# Side-chain replacements in a nanobody modelled against a PepSY domain

## The starting interface

The starting design is a nanobody (VHH) that sits against strands and loops of a PepSY domain-containing protein from Rhodobacterales. The structures and all effects on binding are a prediction model's guesses, presumably reasonable ones, and nothing has been measured.

Target: MLKRSVQILALATLIPVAALASSDKPSPDVEAKIRATLTEQGYEVRKVEKEDGEYEAYALKDGQKLEIYMNDKMEIIRIEED

Starting design: QVQLVESGGGLVQPGGSLRLSCAASGSISSIELMGWYRQAPGEQRESVASMNSTGSTYYADSVKGRFTISRDNAKNTVALQMNSLKPEDTAVYYCHAFIRASGRWGNYWGQGTQVTVSS

Structure prediction before any mutation:
Amino acid sequence: MLKRSVQILALATLIPVAALASSDKPSPDVEAKIRATLTEQGYEVRKVEKEDGEYEAYALKDGQKLEIYMNDKMEIIRIEED
Amino acid sequence: QVQLVESGGGLVQPGGSLRLSCAASGSISSIELMGWYRQAPGEQRESVASMNSTGSTYYADSVKGRFTISRDNAKNTVALQMNSLKPEDTAVYYCHAFIRASGRWGNYWGQGTQVTVSS
């Protein structure tokens, strides 16, 4: 539970933008699955974020703004009004 | 004028079973998600299990393998079969649903039913 201070020296070396860059963002594969799943269910997905092992999709349904929380198995945990 | 009514709570010994039931009534256009939350004294309310309109389920890790959610869309009901109950399952269980009524989506809650697991 030690937080590491990530001080990246500004050497302009191209570091493969590995999992570190995606710690607060879903992987492209997971985001694509979330978007496909929700679109099939009638949601218009605007943005997907990753938060504490959950994914939060910002979406519209019938013109109403919603926040849909999902896990990595594409299961809906809860839906909140935005 | 949507109403959720729970039933089936009670007192049970560790290792026992209970079945919760909940019915949604009123002028309902659609139900996207139905499920169960629980809250023990002094703790935050947590999602226990849910099922969306296509039958996909979610379970909290603490209940996987022991609890089974089911839904009857024709009757707008959801049930939670709770097996192998433990003292840490003691809580007020709330029925929850995400419902379209009167032209809008909203979250609706039952009044809660007490589940107590104790010798």
């Amino acid at each position: 539970m030690l937080k590491r201070s990530v001080q990246i020296l500004a050497l302009a070396t191209l570091i493969p933008v590995a999992a570190l860059a995606s710690s607060d963002k879903p992987s492209p594969d997971v985001e694509a699955k979330i978007r496909a799943t929700l679109t099939e269910q009638g949601y218009e997905v605007r943005k997907v974020e990753k938060e504490d092992g959950e994914y939060e999709a910002y979406a519209l349904k019938d013109g109403q703004k919603l926040e849909i929380y999902m896990n990595d198995k594409m299961e809906i945990i809860r839906i909140e009004e935005d | 004028q949507v109403q959720l009514v729970e039933s089936g709570g009670g007192l049970v010994q560790p290792g026992g079973s209970l079945r919760l039931s909940c019915a949604a009534s009123g002028s309902i256009s659609s139900i996207e998600l139905m499920g169960w939350y629980r809250q023990a004294p002094g703790e935050q309310r947590e999602s226990v299990a849910s099922m969306n309109s296509t039958g996909s389920t979610y379970y909290a890790d603490s209940v996987k393998g022991r609890f089974t959610i089911s839904r009857d869309n024709a009757k707008n009901t959801v049930a939670l079969q709770m097996n192998s109950l433990k003292p840490e399952d003691t809580a007020v269980y709330y029925c929850h649903a995400f419902i379209r009524a009167s032209g809008r989506w909203g979250n609706y809650w039952g009044q809660g039913t007490q589940v107590t697991v104790s010798s």

Residues are numbered sequentially along each chain, without an antibody numbering scheme, and belong to the binder unless assigned to the target.

In CDR1, Leu33 rests on target Ile79. In CDR2, Ser50 hydrogen-bonds to the backbone of target Ile76, and Tyr58 lies against target Glu75 and Ile77. CDR3 covers target Leu66 and Ile79 with Phe98 and reaches the target's Lys61–Gln64 turn with Arg100 and Trp105. Arg104 forms a salt bridge with target Glu81, and Asn107 hydrogen-bonds to the backbone of target Ile79. Framework Lys64 lies near a like charge, target Lys73.

Each mutant is built from and compared with the incumbent, the best design up to that point.

## CDR2 and the target's Glu75–Ile79 stretch

Thr57Ser removes a methyl group from a residue that only grazes target Glu75. Predicted affinity is essentially unchanged, and Thr57 stays. Serine grazes the same glutamate, so the methyl probably contributes little. Elsewhere, Arg104 takes over from Trp105 in packing against target Gln64.

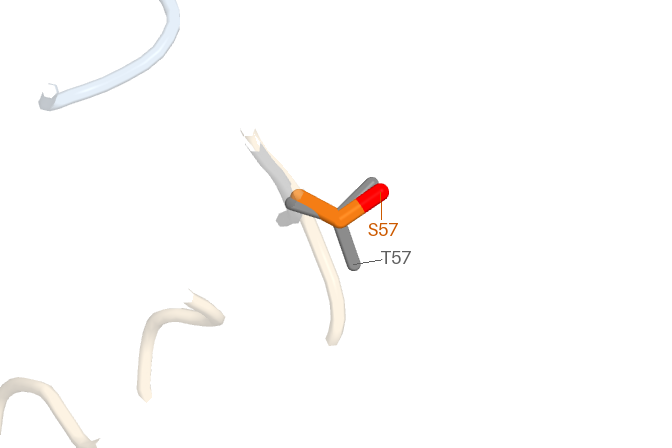
Thr57Ser, with the old side chain gray and the new one orange; target residues, blue in the close-ups, are too distant to be drawn here. Dashes in these pictures mark polar contacts in a single prediction; the text goes by what most predictions agree on, which may be fewer bonds.

Ser102Arg and Asn107Met together replace a serine with no steady target contact and the asparagine bonded to the backbone of target Ile79. The mutant ranks lower and is dropped. The model finds no reliable placement for it. Methionine cannot reproduce the amide's hydrogen bond, a plausible cost, although the arginine may also be responsible.

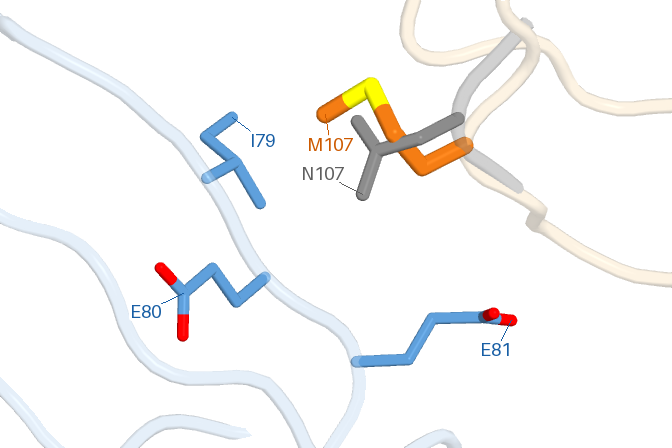
Asn107Met with target Ile79, Glu80 and Glu81.

Ser56Met lengthens a CDR2 side chain that has no consistent contact with the target. The modelled interaction gets stronger, and this mutant becomes the incumbent. Met56 lightly touches target Thr37, Gln41, Met74, Glu75 and Ile76, while Asn52 gains a hydrogen bond to target Gln41. The flexible, nonpolar chain probably reaches surface between the helix and the neighboring loop that serine leaves uncovered.

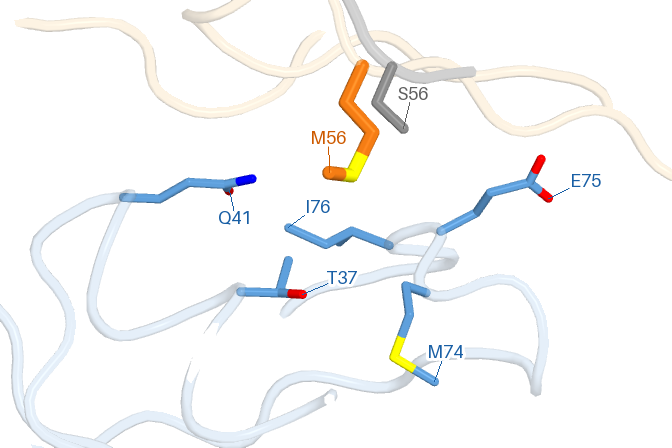
Ser56Met with target Thr37, Gln41, Met74, Glu75 and Ile76.

The next mutant combines Glu32Leu with Tyr58Ile. Glu32 packs against and hydrogen-bonds to target Tyr43, and Tyr58 covers target Glu75 and Ile77. Predicted affinity falls sharply, so neither replacement is kept. The binding geometry becomes uncertain. Losing either the hydrogen bond or the broad aromatic face could account for this.

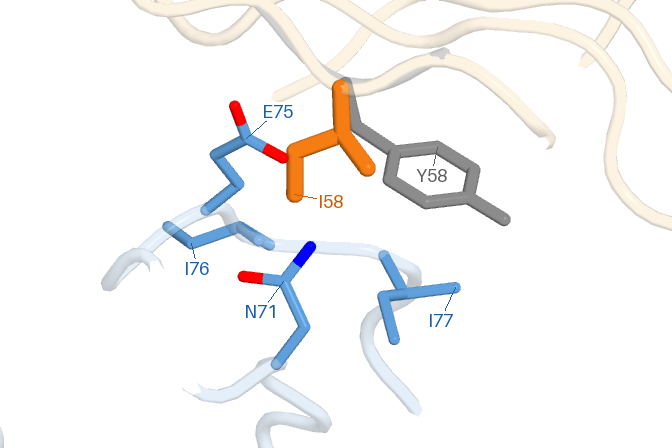
Tyr58Ile, laid onto the earlier design's pose, with target Asn71, Glu75, Ile76 and Ile77.

## CDR3 and the hydrophobic center

Trp105Gly removes a large side chain that lies against target Lys61 and Gln64, from a residue that also hydrogen-bonds to target Asp62 and, through its backbone, to target Gln64. The replacement is predicted to improve binding and is carried forward. Gly105 keeps the backbone bond, and Arg100 gains its own bond to target Gln64, though Arg100 loses packing on target Asp62 and Glu32 on target Tyr43. The contacts do not readily explain the gain; glycine may let the loop settle with less strain.

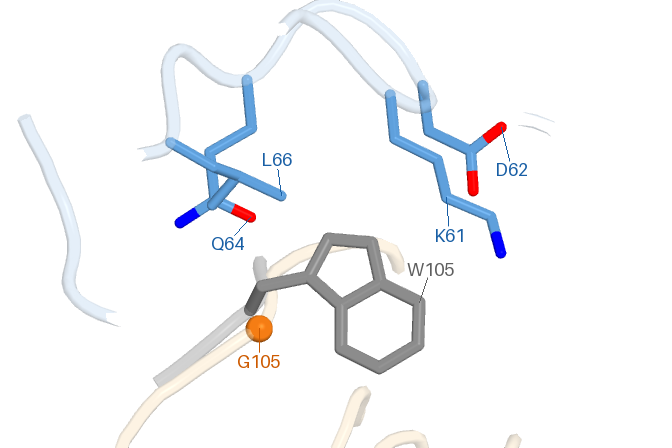
Trp105Gly with target Lys61, Asp62, Gln64 and Leu66.

Phe98Tyr adds a hydroxyl to the ring covering target Leu66 and Ile79, while Gly103Ser alters a residue that skims target Asp62. The pair ranks far lower and is discarded. The nanobody adopts another pose, with Tyr98 bonded to target Gln41 and lying against target Tyr43, Ile76 and Ile79, and Ser103 making no stable contact. The hydroxyl may seek a polar partner, or serine may restrict the loop.

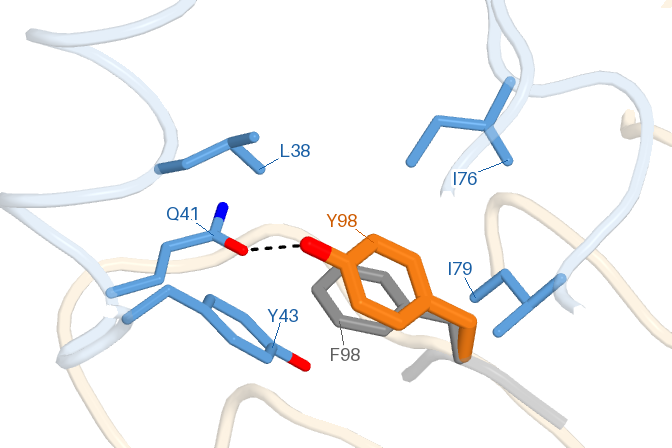
Phe98Tyr, with the old binder laid onto the new pose, beside target Leu38, Gln41, Tyr43, Ile76 and Ile79.

Glu32Tyr and Asn52Ser replace the hydrogen-bond partners of target Tyr43 and Gln41, respectively. The modelled interaction is about as strong as before, and the incumbent stands. The pose differs, however: Tyr32 rests on target Glu40, and Ser52 brushes target Thr39. The tie therefore says little about whether the original bonds are dispensable in the original pose.

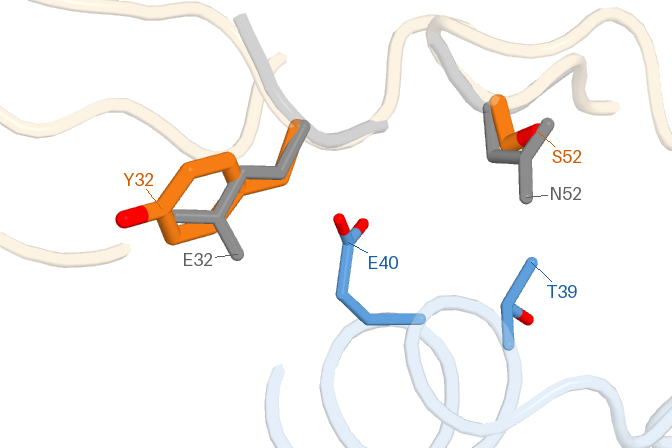
Glu32Tyr and Asn52Ser, with the old binder laid onto the new pose, beside target Thr39 and Glu40.

In the incumbent, Leu33 nestles against target Ile76, Arg78 and Ile79, and Tyr58 against target Ile77. Combining Leu33Phe with Tyr58Gln is predicted to impair binding severely, and both are rejected. No dependable pose emerges. Phenylalanine may crowd the isoleucines, and glutamine offers less nonpolar surface than tyrosine, but their effects cannot be separated here.

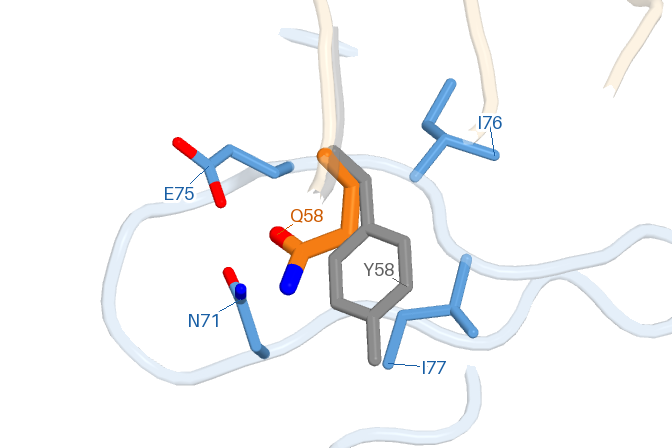
Tyr58Gln, laid onto the earlier design's pose, with target Asn71, Glu75, Ile76 and Ile77.

## The target's Lys61–Gln64 turn and the flanking contacts

Met56Gly strips away the side chain now lying on target Glu75 and Ile76. Its companion, Arg100Leu, replaces the residue that forms a salt bridge with target Asp62 and a hydrogen bond with target Gln64. The modelled interaction gets much weaker, and the incumbent is retained. Leu100 packs against target Lys61 and Asp62, Glu32 pairs with target Lys61, and Thr54 meets target Gln41. However, Gly56 makes no steady contact, and Ser50 and Asn107 lose their bonds to the target backbone. Removing the previously helpful methionine is a likely contributor.

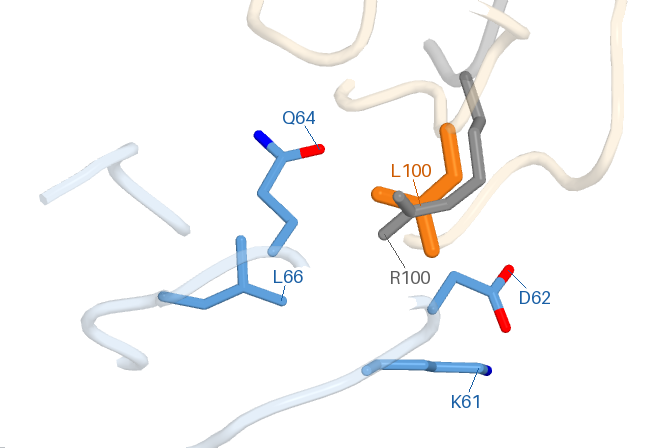
Arg100Leu with target Lys61, Asp62, Gln64 and Leu66.

Thr57Val and Gly103Ser change residues that make only glancing contact, with target Glu75 and Asp62 respectively. Predicted affinity drops steeply, and the mutant is set aside. The model cannot place it with confidence, which such light contacts do not explain. Both mutants containing Ser103 fare badly, suggesting that the loop needs glycine's backbone freedom, although neither tests it alone.

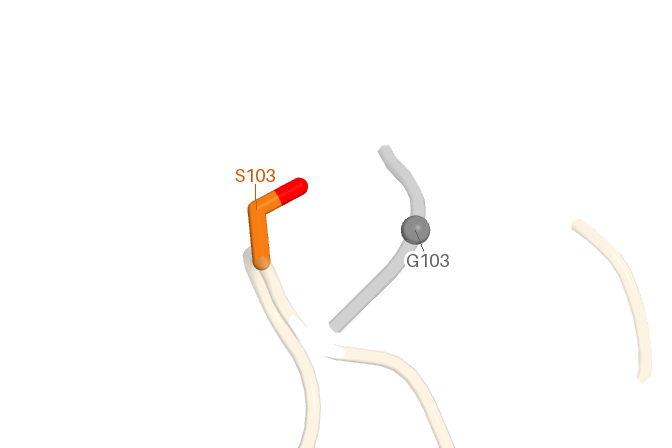
Gly103Ser, laid onto the earlier design's pose, with no target residue near enough to draw.

Arg100Phe gives up the polar links to target Asp62 and Gln64, and Gly106Lys adds a side chain where glycine just reaches target Glu81. This mutant ranks higher and becomes the incumbent. Phe100 lies against target Lys61, Asp62 and Leu66, and Lys106 against target Glu81. Glu32 gains a salt bridge with target Lys61, and Phe98 extends its contact to target Glu80 and Glu81. The ring plausibly enlarges the hydrophobic center while lysine suits the acidic edge, so the credit belongs to the pair.

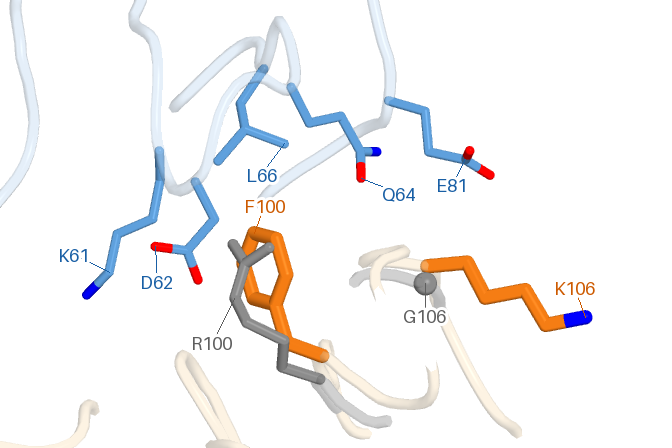
Arg100Phe and Gly106Lys with target Lys61, Asp62, Gln64, Leu66 and Glu81.

## Around target Gln41 and the Ile76–Glu81 segment

Asn52Thr alters a residue that hydrogen-bonds to target Gln41 and rests on target Ile76. The mutant ranks about level with the incumbent, and Asn52 remains. Thr52 preserves the packing, while Thr54 takes up a bond to target Gln41, apparently compensating for the one lost.

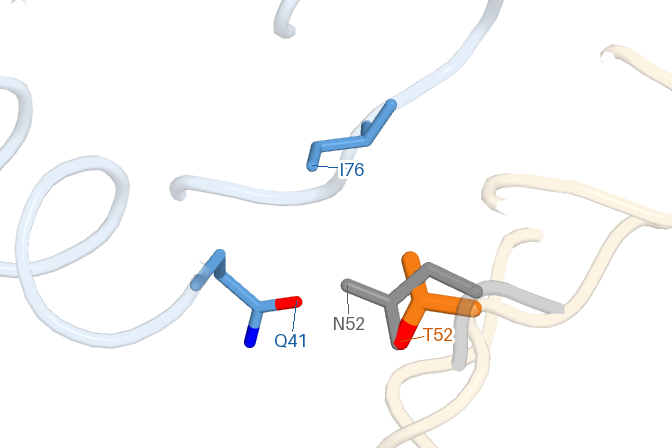
Asn52Thr with target Gln41 and Ile76.

Asn52Glu puts a longer, charged side chain at the same contact with target Gln41 and Ile76. The modelled interaction weakens greatly, and the replacement is not adopted. The pose is no longer well defined. Since small neutral residues have been tolerated here, the likely problem is extra length or a carboxylate buried beside the isoleucine.

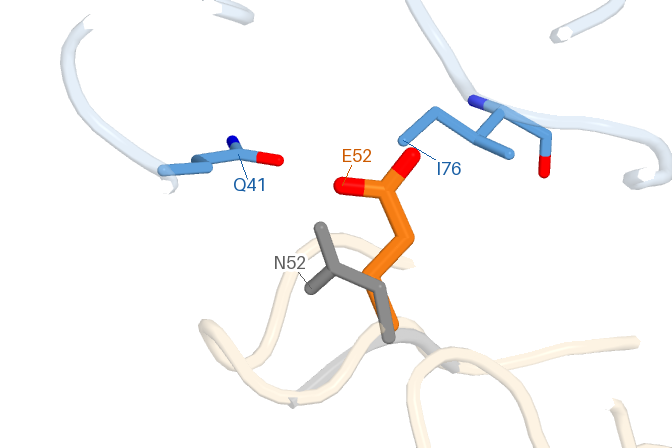
Asn52Glu, laid onto the earlier design's pose, with target Gln41 and Ile76.

Phe98Tyr, now on its own, modifies the ring that contacts target Leu66, Ile79, Glu80 and Glu81. Predicted affinity falls, so phenylalanine stays. Tyrosine keeps those partners, but Gly105 loses its backbone bond to target Gln64, Met56 leaves target Glu75, and Lys106 leaves target Glu81. Glu32 gains packing on target Tyr43 and Ile79, and Thr54 bonds to target Gln41. Accommodating a hydroxyl at this largely nonpolar site probably shifts the surrounding loops.

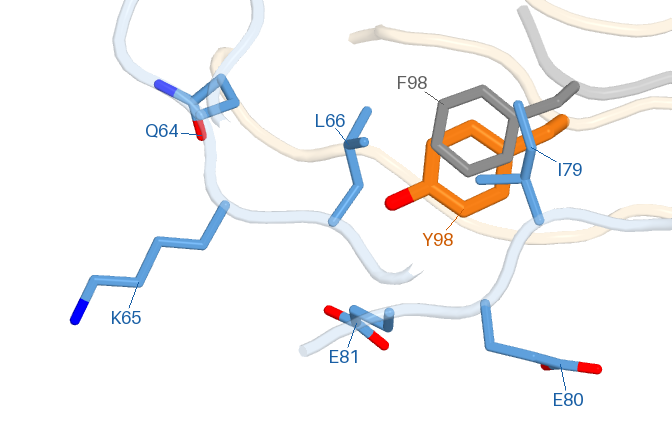
Phe98Tyr with target Gln64, Lys65, Leu66, Ile79, Glu80 and Glu81.

Ser50Met enlarges a residue that now only brushes target Ile76 and Ile77, and Phe100Val shrinks the one covering target Lys61, Asp62 and Leu66. Together they are predicted to impair binding and are dropped. Met50 remains marginal, whereas Val100 has no lasting contact and Lys106 loses its packing on target Glu81. Valine seems too short to reach the turn, although it is not tested separately.

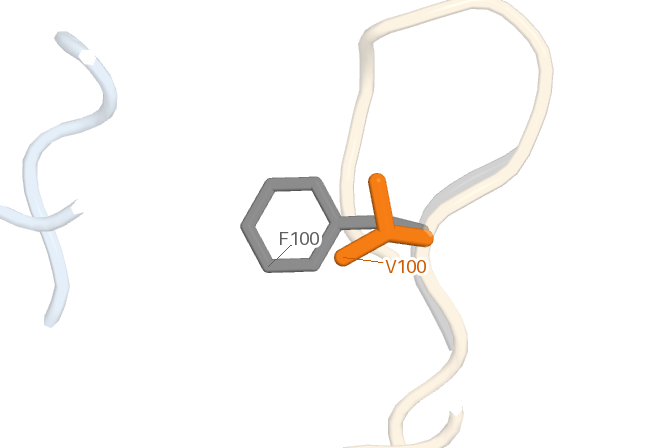
Phe100Val, with the old binder laid onto the new pose and no target residue near enough to draw.

Arg104Asn removes the charge paired with target Glu81, and Asn107Tyr replaces the amide bonded to target Glu80 and the backbone of target Ile79. The mutant ranks much lower and is rejected. Asn104 scarcely reaches the glutamate. Tyr107 keeps the backbone bond and packs against target Ile79 and Glu80, and Thr54 bonds to target Gln41. Meanwhile, Leu33, Tyr58 and Gly105 lose contacts with target Ile76, Ile77 and Gln64, respectively. The missing salt bridge, displacement by the bulky ring, or both may be responsible.

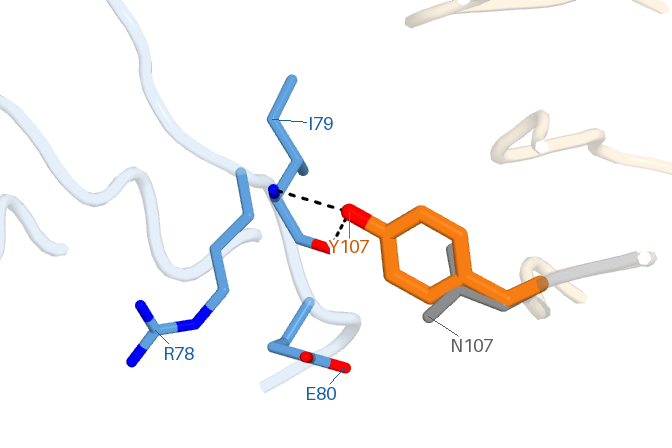
Asn107Tyr, with the old binder laid onto the new pose, beside target Arg78, Ile79 and Glu80.

Leu33Phe alone enlarges the side chain seated against target Ile76, Arg78 and Ile79. Predicted affinity falls a long way, and leucine is retained. Phe33 keeps these partners and adds target Ile77, while Glu32, Thr54 and Met56 gain contacts with target Tyr43, Gln41 and Thr37, respectively. Yet Met56 slips off target Glu75 and Phe100 off target Lys61. The ring probably wedges the interface out of its preferred fit, despite touching more of the target.

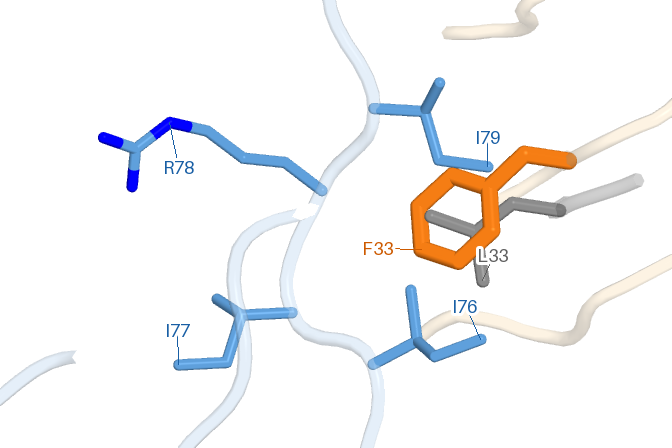
Leu33Phe with target Ile76, Ile77, Arg78 and Ile79.

Ser50Tyr places a large aromatic residue where serine lightly touches target Ile76 and Ile77. The modelled interaction shows no appreciable change, and the incumbent stands. Tyrosine makes equally faint contact, suggesting that this position has room for bulk but gains little from it.

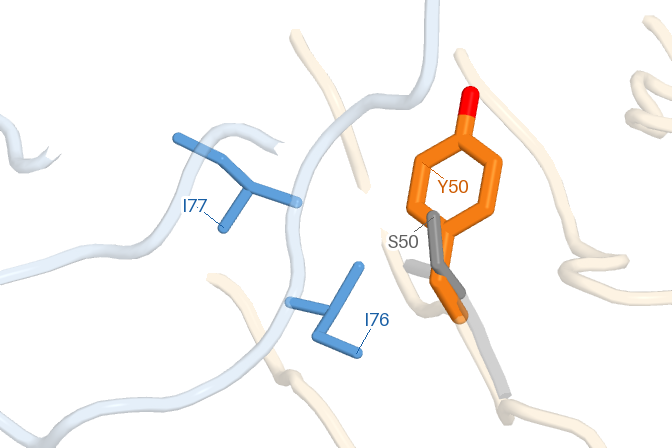
Ser50Tyr with target Ile76 and Ile77.

## What the target wants from a binder

The best design carries Ser56Met, Arg100Phe, Trp105Gly and Gly106Lys. It ranks far higher than the starting design, and its interface is predicted with confidence.

Final design: QVQLVESGGGLVQPGGSLRLSCAASGSISSIELMGWYRQAPGEQRESVASMNSTGMTYYADSVKGRFTISRDNAKNTVALQMNSLKPEDTAVYYCHAFIFASGRGKNYWGQGTQVTVSS

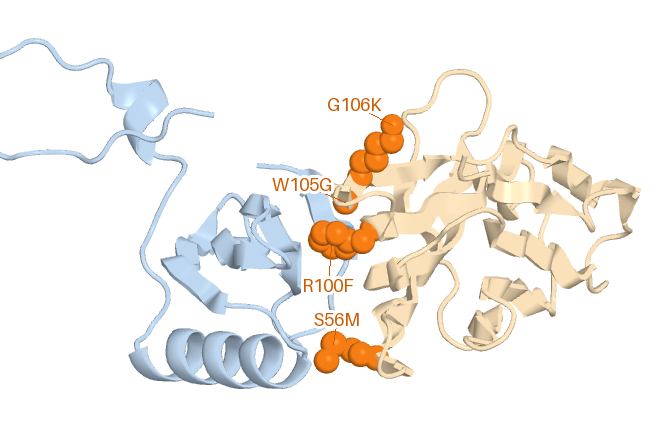
The final complex, with the target pale blue, the binder pale orange and the side chains that differ from the start as orange spheres.

The predictions favor closely fitted nonpolar side chains over target Leu66, Ile76 and Ile79. Single replacements support leucine over phenylalanine at binder position 33, phenylalanine over tyrosine at 98, and methionine over serine at 56. Paired replacements point, less firmly, to Tyr58 on target Ile77 and to Phe100 reaching from target Leu66 to the adjacent turn.

Around this center, the favored design matches the target's polar groups. Arg104 and Lys106 face target Glu81, Glu32 engages target Tyr43 and Lys61, and Asn107 bonds to target Glu80 and the backbone of target Ile79. Position 52 suits a small neutral residue, with asparagine or threonine beside target Gln41 and Ile76. Glycine is preferred to tryptophan at 105, where the backbone supplies the bond to target Gln64, and glycine is probably worth keeping at 103.

The predictions argue against extra bulk at 33, a hydroxyl on the ring at 98, glutamate at 52 and, more tentatively, a short side chain at 100. Tyrosine at 50 and serine at 57 are tolerated but bring no predicted gain.